Redesigning a nanobody against ADP-ribosylation/crystallin J1

The target is ADP-ribosylation/crystallin J1 from Eubacteriales.

Target sequence: MILYRPVGTKELELIKQSEYTKYPARLPEQPIFYPVLNEKYATEIAVWNAKYNDDHKGYVTKFEIDDEYFQHFDIHTVGASYQQEIWVLAQAMEKMHQHMIGKIQVICEIYVNNSVSIF

Starting nanobody, numbered sequentially along the chain: EVQLQASGGGLVQAGGSLRLSCAASGRTFFVGYMAWFRQAPGKEREFVTAIHVRFGLTSYTDSVKGRFTISRDNAKNTVYLEMNSLKPEDTAVYYCATLMNMDSTRYYDEKSYDYWGQGTQVTVSS

Here is the predicted structure of the unmutated complex.
């Protein structure tokens, strides 16, 4: 199963330090890791977060987990039909990494200019 | 890009209750935290409580724990603050705010909030 995770620059640096094998551990006050099932939805989150973070940068990452492991998660549809995610609790992160097939890939780099909105 | 309308303030006797509302409009789907801050006369604005709009994670400053409850109604894009057992020390202008970065954990930090409501006055008489 292919999953996507938008990350910031600090998170990407930690991924790089792991040689692209791990996402950063969750803090107690941040107990949910929520990868998404659709690249479009991941890109929307990355663009949004980049608009409101300090360096105006965001990244879309992609990773694979085996299908048997994926079946243990409930799929949350949080808006439109493509806006689907799973919720991975902090204590489940190590097990998720053990079920990864290959390494984490960075598939998009985003920079957002926040000076004027034309929408 | 988000507009916030705070309401529900007023004058109440000590031990009484009030319910504040903060209605959000605009681009609200990806909002991370909504929070209440308060500012008493002559004091700096301080964190009161926050809720993560997507995940429902809540946090409270110690002085309000057990007395105040934050909740959300996502259908109305509205956050509520139920204030019980009010004390004169709770007298302040109460502001709601949005932290737009969906992944930020800095809900307690005033500087991390992007949009602010105009505030609503709460006065607790002894």
């Amino acid at each position: 199963m292919i999953l996507y995770r938008p990350v910031g620059t600090k998170e990407l640096e930690l991924i790089k330090q792991s040689e692209y094998t791990k996402y950063p551990a969750r803090l107690p006050e941040q107990p949910i890791f929520y990868p998404v099932l659709n690249e479009k939805y991941a890109t929307e989150i990355a663009v949004w977060n980049a608009k409101y973070n300090d360096d105006h940068k965001g990244y879309v990452t992609k990773f694979e987990i085996d299908d048997e492991y994926f079946q243990h998660f409930d799929i949350h549809t949080v808006g439109a039909s493509y806006q689907q995610e799973i919720w991975v609790l902090a204590q489940a992160m190590e097990k998720m990494h053990q079920h990864m097939i290959g390494k984490i890939q960075v598939i998009c780099e985003i920079y957002v200019n926040n000076s004027v909105s034309i929408f | 890009e988000v507009q916030l309308q705070a309401s529900g303030g007023g004058l109440v006797q000590a031990g009484g209750s009030l319910r504040l509302s903060c209605a959000a409009s605009g681009r609200t789907f990806f909002v991370g935290y909504m929070a209440w801050f308060r500012q008493a006369p002559g004091k700096e604005r301080e964190f009161v409580t926050a809720i993560h709009v997507r995940f429902g994670l809540t946090s409270y400053t110690d002085s309000v724990k057990g007395r105040f409850t934050i909740s959300r109604d996502n259908a109305k894009n509205t956050v509520y603050l139920e204030m019980n057992s009010l004390k004169p020390e709770d007298t302040a202008v109460y502001y709601c705010a949005t932290l737009m970065n969906m992944d930020s954990t800095r809900y307690y930090d005033e500087k991390s909030y992007d949009y602010w409501g105009q505030g609503t006055q709460v006065t607790v008489s002894s």

All structures and outcomes here come from computation, and none has been measured experimentally.

1. What does F29S/F30G do in the binder's CDR1? Result: The variant comes out far behind the starting design, our first reference. F29 lies against target V78, G79 and Q83, while F30 nestles among Y41, E44, I45 and W48 and makes a backbone hydrogen bond to W48. Serine and glycine probably leave too much of that surface uncovered, and no reliable pose emerges.

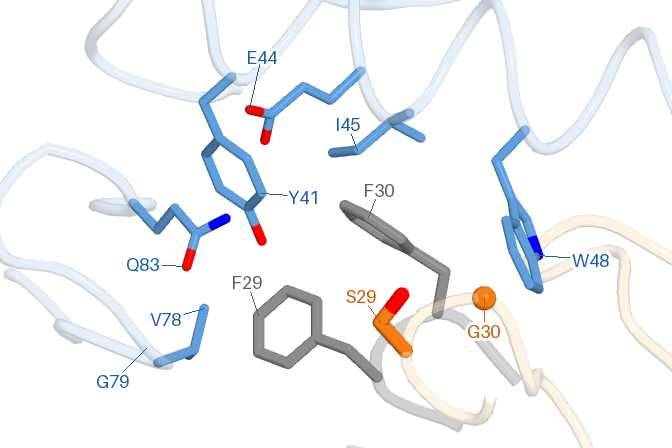
F29S/F30G overlaid on the reference pose near target Y41, W48 and V78, with old side chains gray, new ones orange and target residues blue. The close-ups each come from a single predicted structure, whose polar contacts are dashed; the discussion ignores those that don't recur across predictions.

2. How does F55L/T105Y fare? Result: The predicted effect is strongly negative, with no dependable binding pose. In CDR2, F55 rests on target I32, Y34 and W87, and in CDR3, T105 touches target Q30. Leucine may miss the flat face of a ring, or tyrosine may be too bulky.

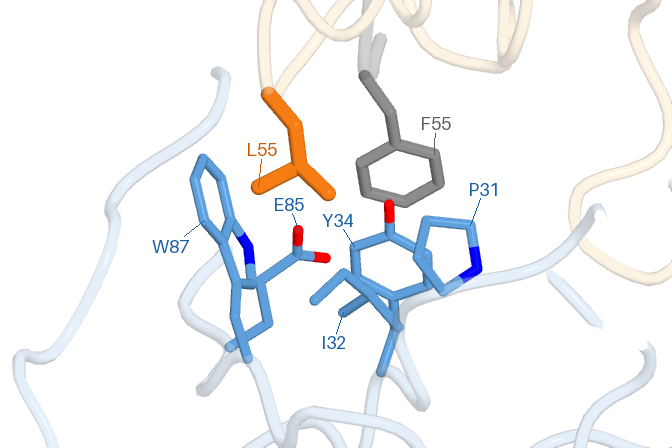
F55L beside target I32, Y34 and W87.

3. What about F30Y/N101S? Result: It scores far below the reference, and its placement is uncertain. Tyrosine adds a hydroxyl to the ring in the target's largely hydrophobic Y41/I45/W48 patch, where burying a polar group could be costly. Serine shortens the CDR3 residue that meets target N49.

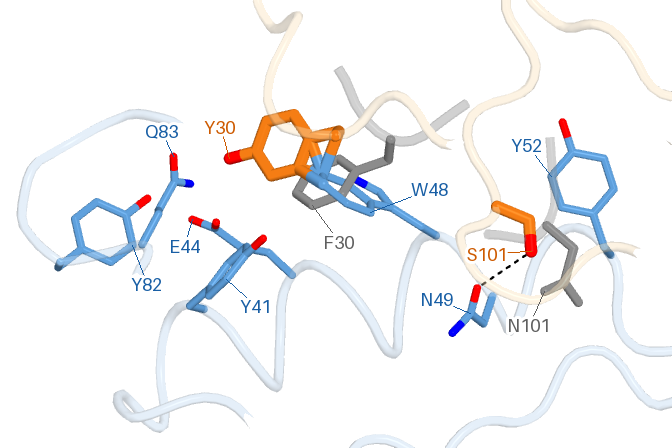
F30Y/N101S with target Y41, W48 and N49.

4. What happens with F55Y/M102I? Result: The pair is predicted to diminish binding sharply, leaving no clear pose. Binder M102 lies against target Y34 and I45, and its backbone hydrogen-bonds to N49. Branched isoleucine may fit less well than flexible methionine, or the new hydroxyl at 55 may lack a partner.

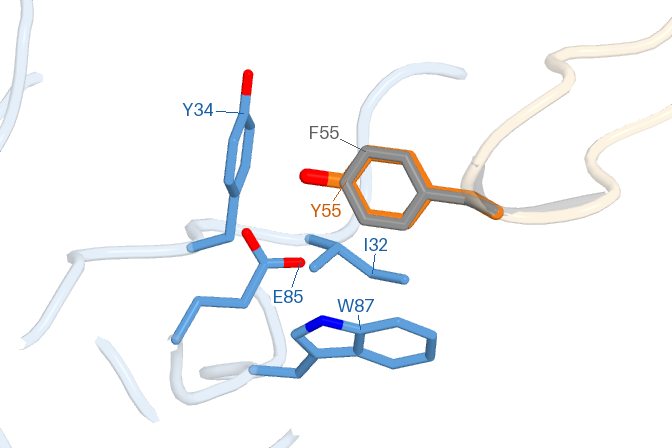
F55Y superimposed on the reference pose, near target I32, Y34 and W87.

5. Where does R54Y/D114F land? Result: Far behind in the prediction, without a trustworthy pose. In CDR2, R54 forms a salt bridge with target E85, hydrogen-bonds to Y41 and leans on V78. Tyrosine cannot supply the charge, a plausible cause, though phenylalanine also replaces the CDR3 aspartate that touches target Y52.

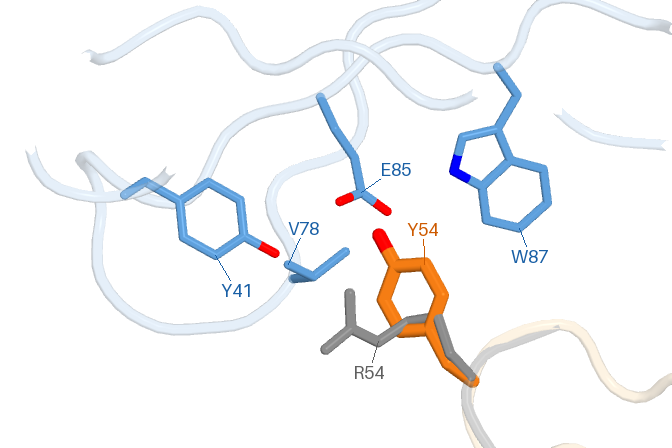
R54Y laid over the reference pose, with target Y41, V78 and E85.

6. Does V31I/S112A make a difference? Result: It is expected to hurt. In CDR1, V31 only grazes target W48, and isoleucine makes no lasting contact. Neither serine nor alanine at CDR3 position 112 engages the target consistently. Binder R27 even gains a hydrogen bond to the backbone of target I118, so the contacts do not explain the decline.

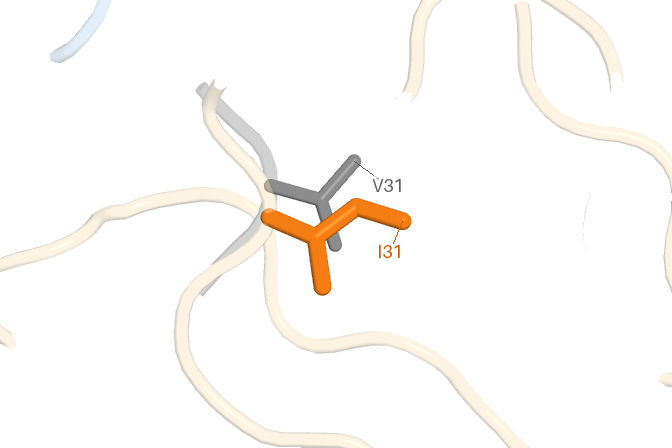
V31I, with no target residue near enough to draw.

7. What is the effect of M102T/D103L in CDR3? Result: It scores far below the reference and yields no convincing pose. D103 forms a salt bridge with target R5 and hydrogen bonds with Y34 and N49, which leucine's side chain cannot make. Threonine also has less reach than M102 toward target Y34 and I45, so both substitutions may contribute.

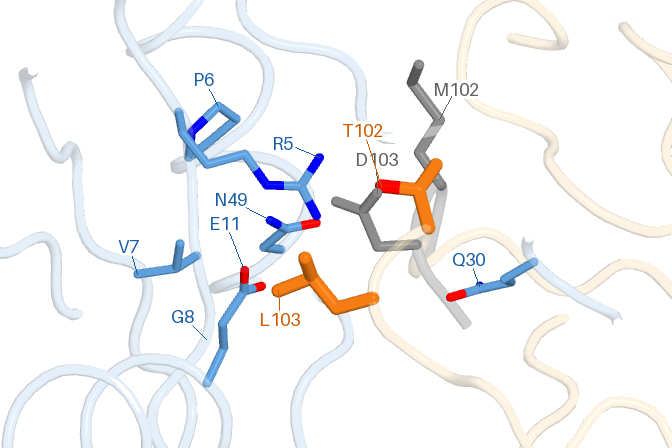
M102T/D103L near target R5, Q30 and N49.

8. How does F55L/M100I do? Result: It is expected to hurt badly, and the pose is again unresolved. In CDR3, M100 lies across target W48 and Y52 and makes a backbone hydrogen bond to W48, an arrangement that isoleucine's branching could disturb. F55L has now fared poorly with different partners, which casts suspicion on it without isolating it.

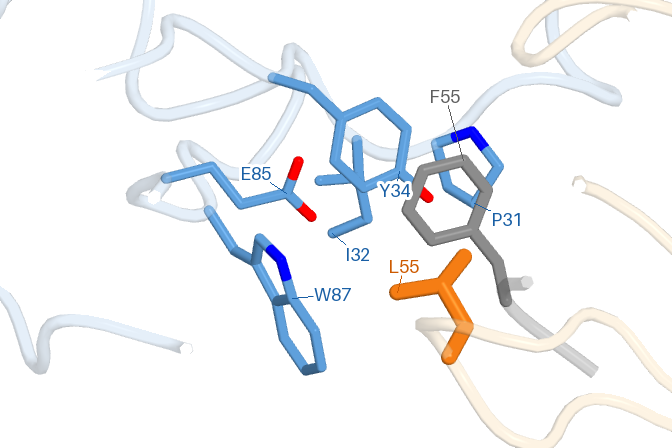
F55L among target P31, I32, Y34 and W87.

9. What comes of V31M/L57W? Result: The variant comes out ahead in the prediction and becomes the reference. Methionine at 31 only brushes target W48, as valine did. In CDR2, L57 touched only target P31, whereas tryptophan spreads over Q30, P31 and I32, making that broader coverage the likelier explanation. Hydrogen bonds appear from binder Y33 to target Q30, from N101 to target N53 and from the M102 backbone to target Y34. Binder R54 loses its hydrogen bond to Y41, and D103 its packing on Y34.

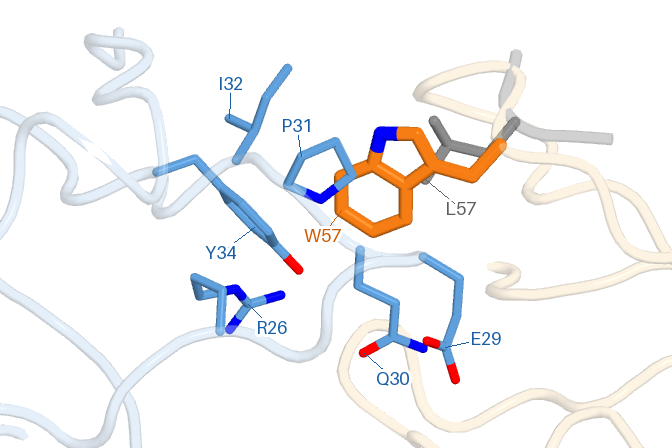
L57W with target Q30, P31 and I32.

10. How does F29Y/D114G compare with the new reference? Result: It falls far behind, with no reliable pose predicted. The added hydroxyl may sit poorly by target V78, G79 and Q83. Glycine removes the side chain that meets target Y52 and may also loosen CDR3.

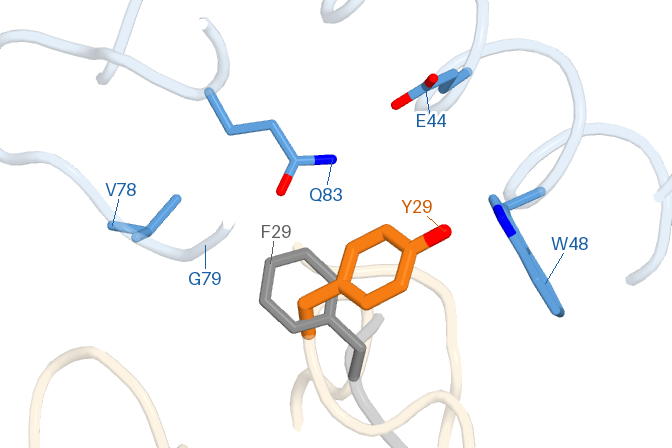
F29Y near target V78, G79 and Q83.

11. And Y107F/D114N, both in CDR3? Result: The predicted effect is positive, and both substitutions carry forward. Phenylalanine gives up tyrosine's hydrogen bond to target E29 but stays against that residue, so the hydroxyl appears dispensable. Asparagine keeps aspartate's shape and its contact with target Y52, without the charge. Elsewhere, binder F30 gains contact with target E44, and W57 and D103 with Y34, while F29 leaves target V78 and G79, and T105 leaves Q30. With such mixed changes, the source of the gain is unclear.

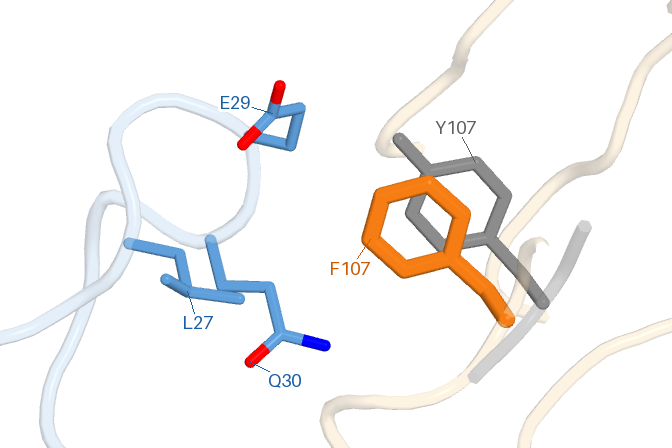
Y107F beside target L27, E29 and Q30.

12. What follows from M31W/M100W? Result: A steep drop in predicted binding, and no settled pose. Binder M31 skims target W48, and M100 lies on W48 and Y52. Large, rigid rings in place of these flexible chains probably crowd that surface.

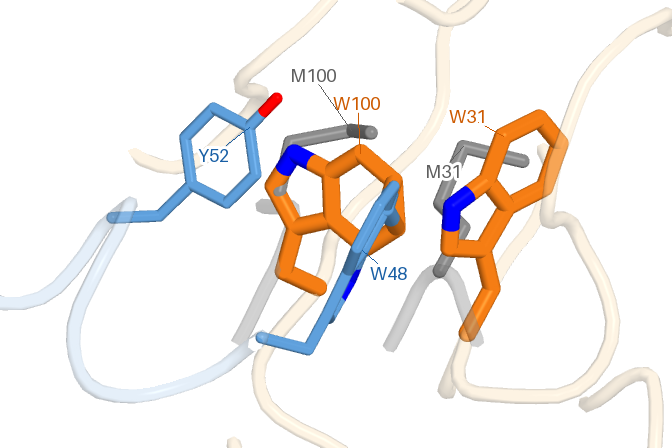
M31W/M100W with target W48 and Y52.

13. What does R27G/F107W bring? Result: It scores far below the reference. Tryptophan at 107 extends from target E29 to L27 and Q30, but glycine in CDR1 loses R27's contact with target W48. Binder F30 also parts from target E44, and W57 and D103 lose their packing on Y34. The missing arginine may be responsible, or the larger ring may nudge the binder out of place.

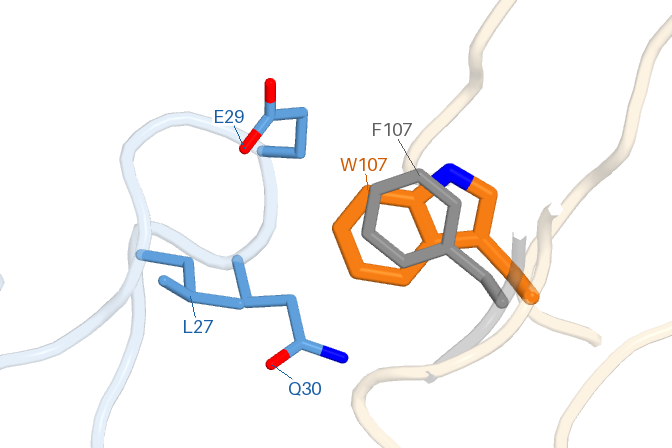
F107W next to target L27, E29 and Q30.

14. How does T105N/Y108R perform in CDR3? Result: It is predicted to boost binding and takes over as the reference. Asparagine touches target L27, as threonine did in the previous reference. Y108 had no persistent contact, and arginine only just reaches target E29, though its positive charge may suit that acidic neighbor. Binder F107 gains contact with target L27, and D103 adds a salt bridge to target R26, while losing its hydrogen bond to N49 and approaching the like-charged E11. The benefit may come indirectly, from the loop resettling.

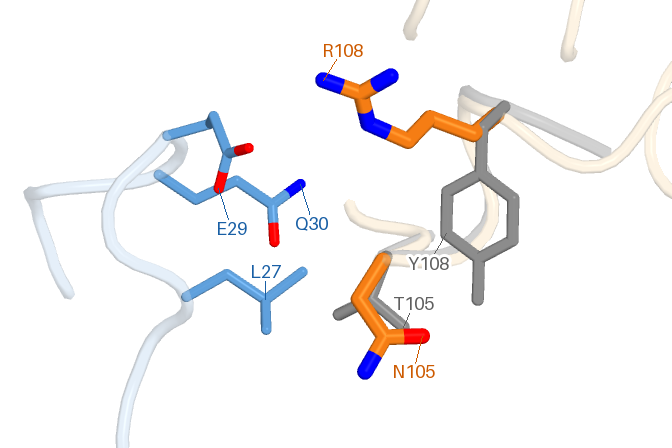
T105N/Y108R near target L27, E29 and Q30.

15. What does W57S/N101D change? Result: The variant comes out far behind in the prediction. W57 covers target Q30, P31, I32 and Y34, whereas serine reaches only P31. Aspartate at 101 still meets target N49 but loses the hydrogen bond to N53. Binder Y33 loses its bond to target Q30, F30 leaves E44, and F29 moves from W48 back to V78, G79 and Q83. This fits a role for the broad ring at 57, though the new charge at 101 could also matter.

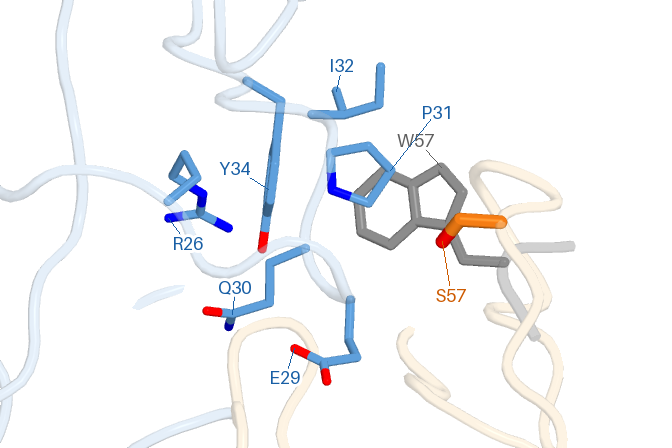
W57S with target Q30, P31, I32 and Y34.

The best design is the one from round 14, carrying V31M/L57W/T105N/Y107F/Y108R/D114N. It scores far above the starting nanobody, and its interface is predicted with confidence.

Final sequence: EVQLQASGGGLVQAGGSLRLSCAASGRTFFMGYMAWFRQAPGKEREFVTAIHVRFGWTSYTDSVKGRFTISRDNAKNTVYLEMNSLKPEDTAVYYCATLMNMDSNRFRDEKSYNYWGQGTQVTVSS

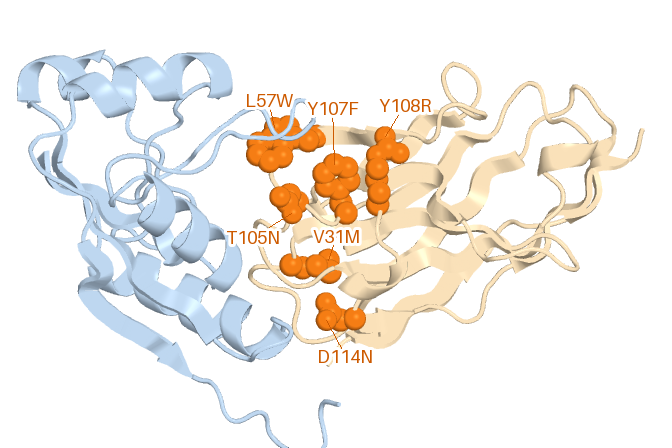
The final complex, with the target pale blue, the binder pale orange and side chains that differ from the start as orange spheres.

What does this target want? Substitutions always came in pairs, so single-position preferences are inferences. The predictions favor hydrophobic coverage of the target's helical face, with binder F30 among Y41, I45 and W48, and flexible methionines at 100 and 102 against W48/Y52 and Y34/I45. Binder R27 and F29 also lean on W48. On the target's loops, they favor aromatic rings: F55 on Y34 and W87, W57 from Q30 to Y34, and F107 from L27 to Q30.

Polar contacts complete the modelled interface. Binder R54 pairs with target E85, D103 with R5 and R26, and R106 with target D54, while neutral N101 hydrogen-bonds to target N53. Asparagine at 105 and 114, arginine at 108 and methionine at 31 are all accommodated. The predictions argue against shrinking the interface rings, adding hydroxyls to F29, F30 or F55, removing the charges at 54 and 103, or replacing M100 and M102 with branched or bulky side chains.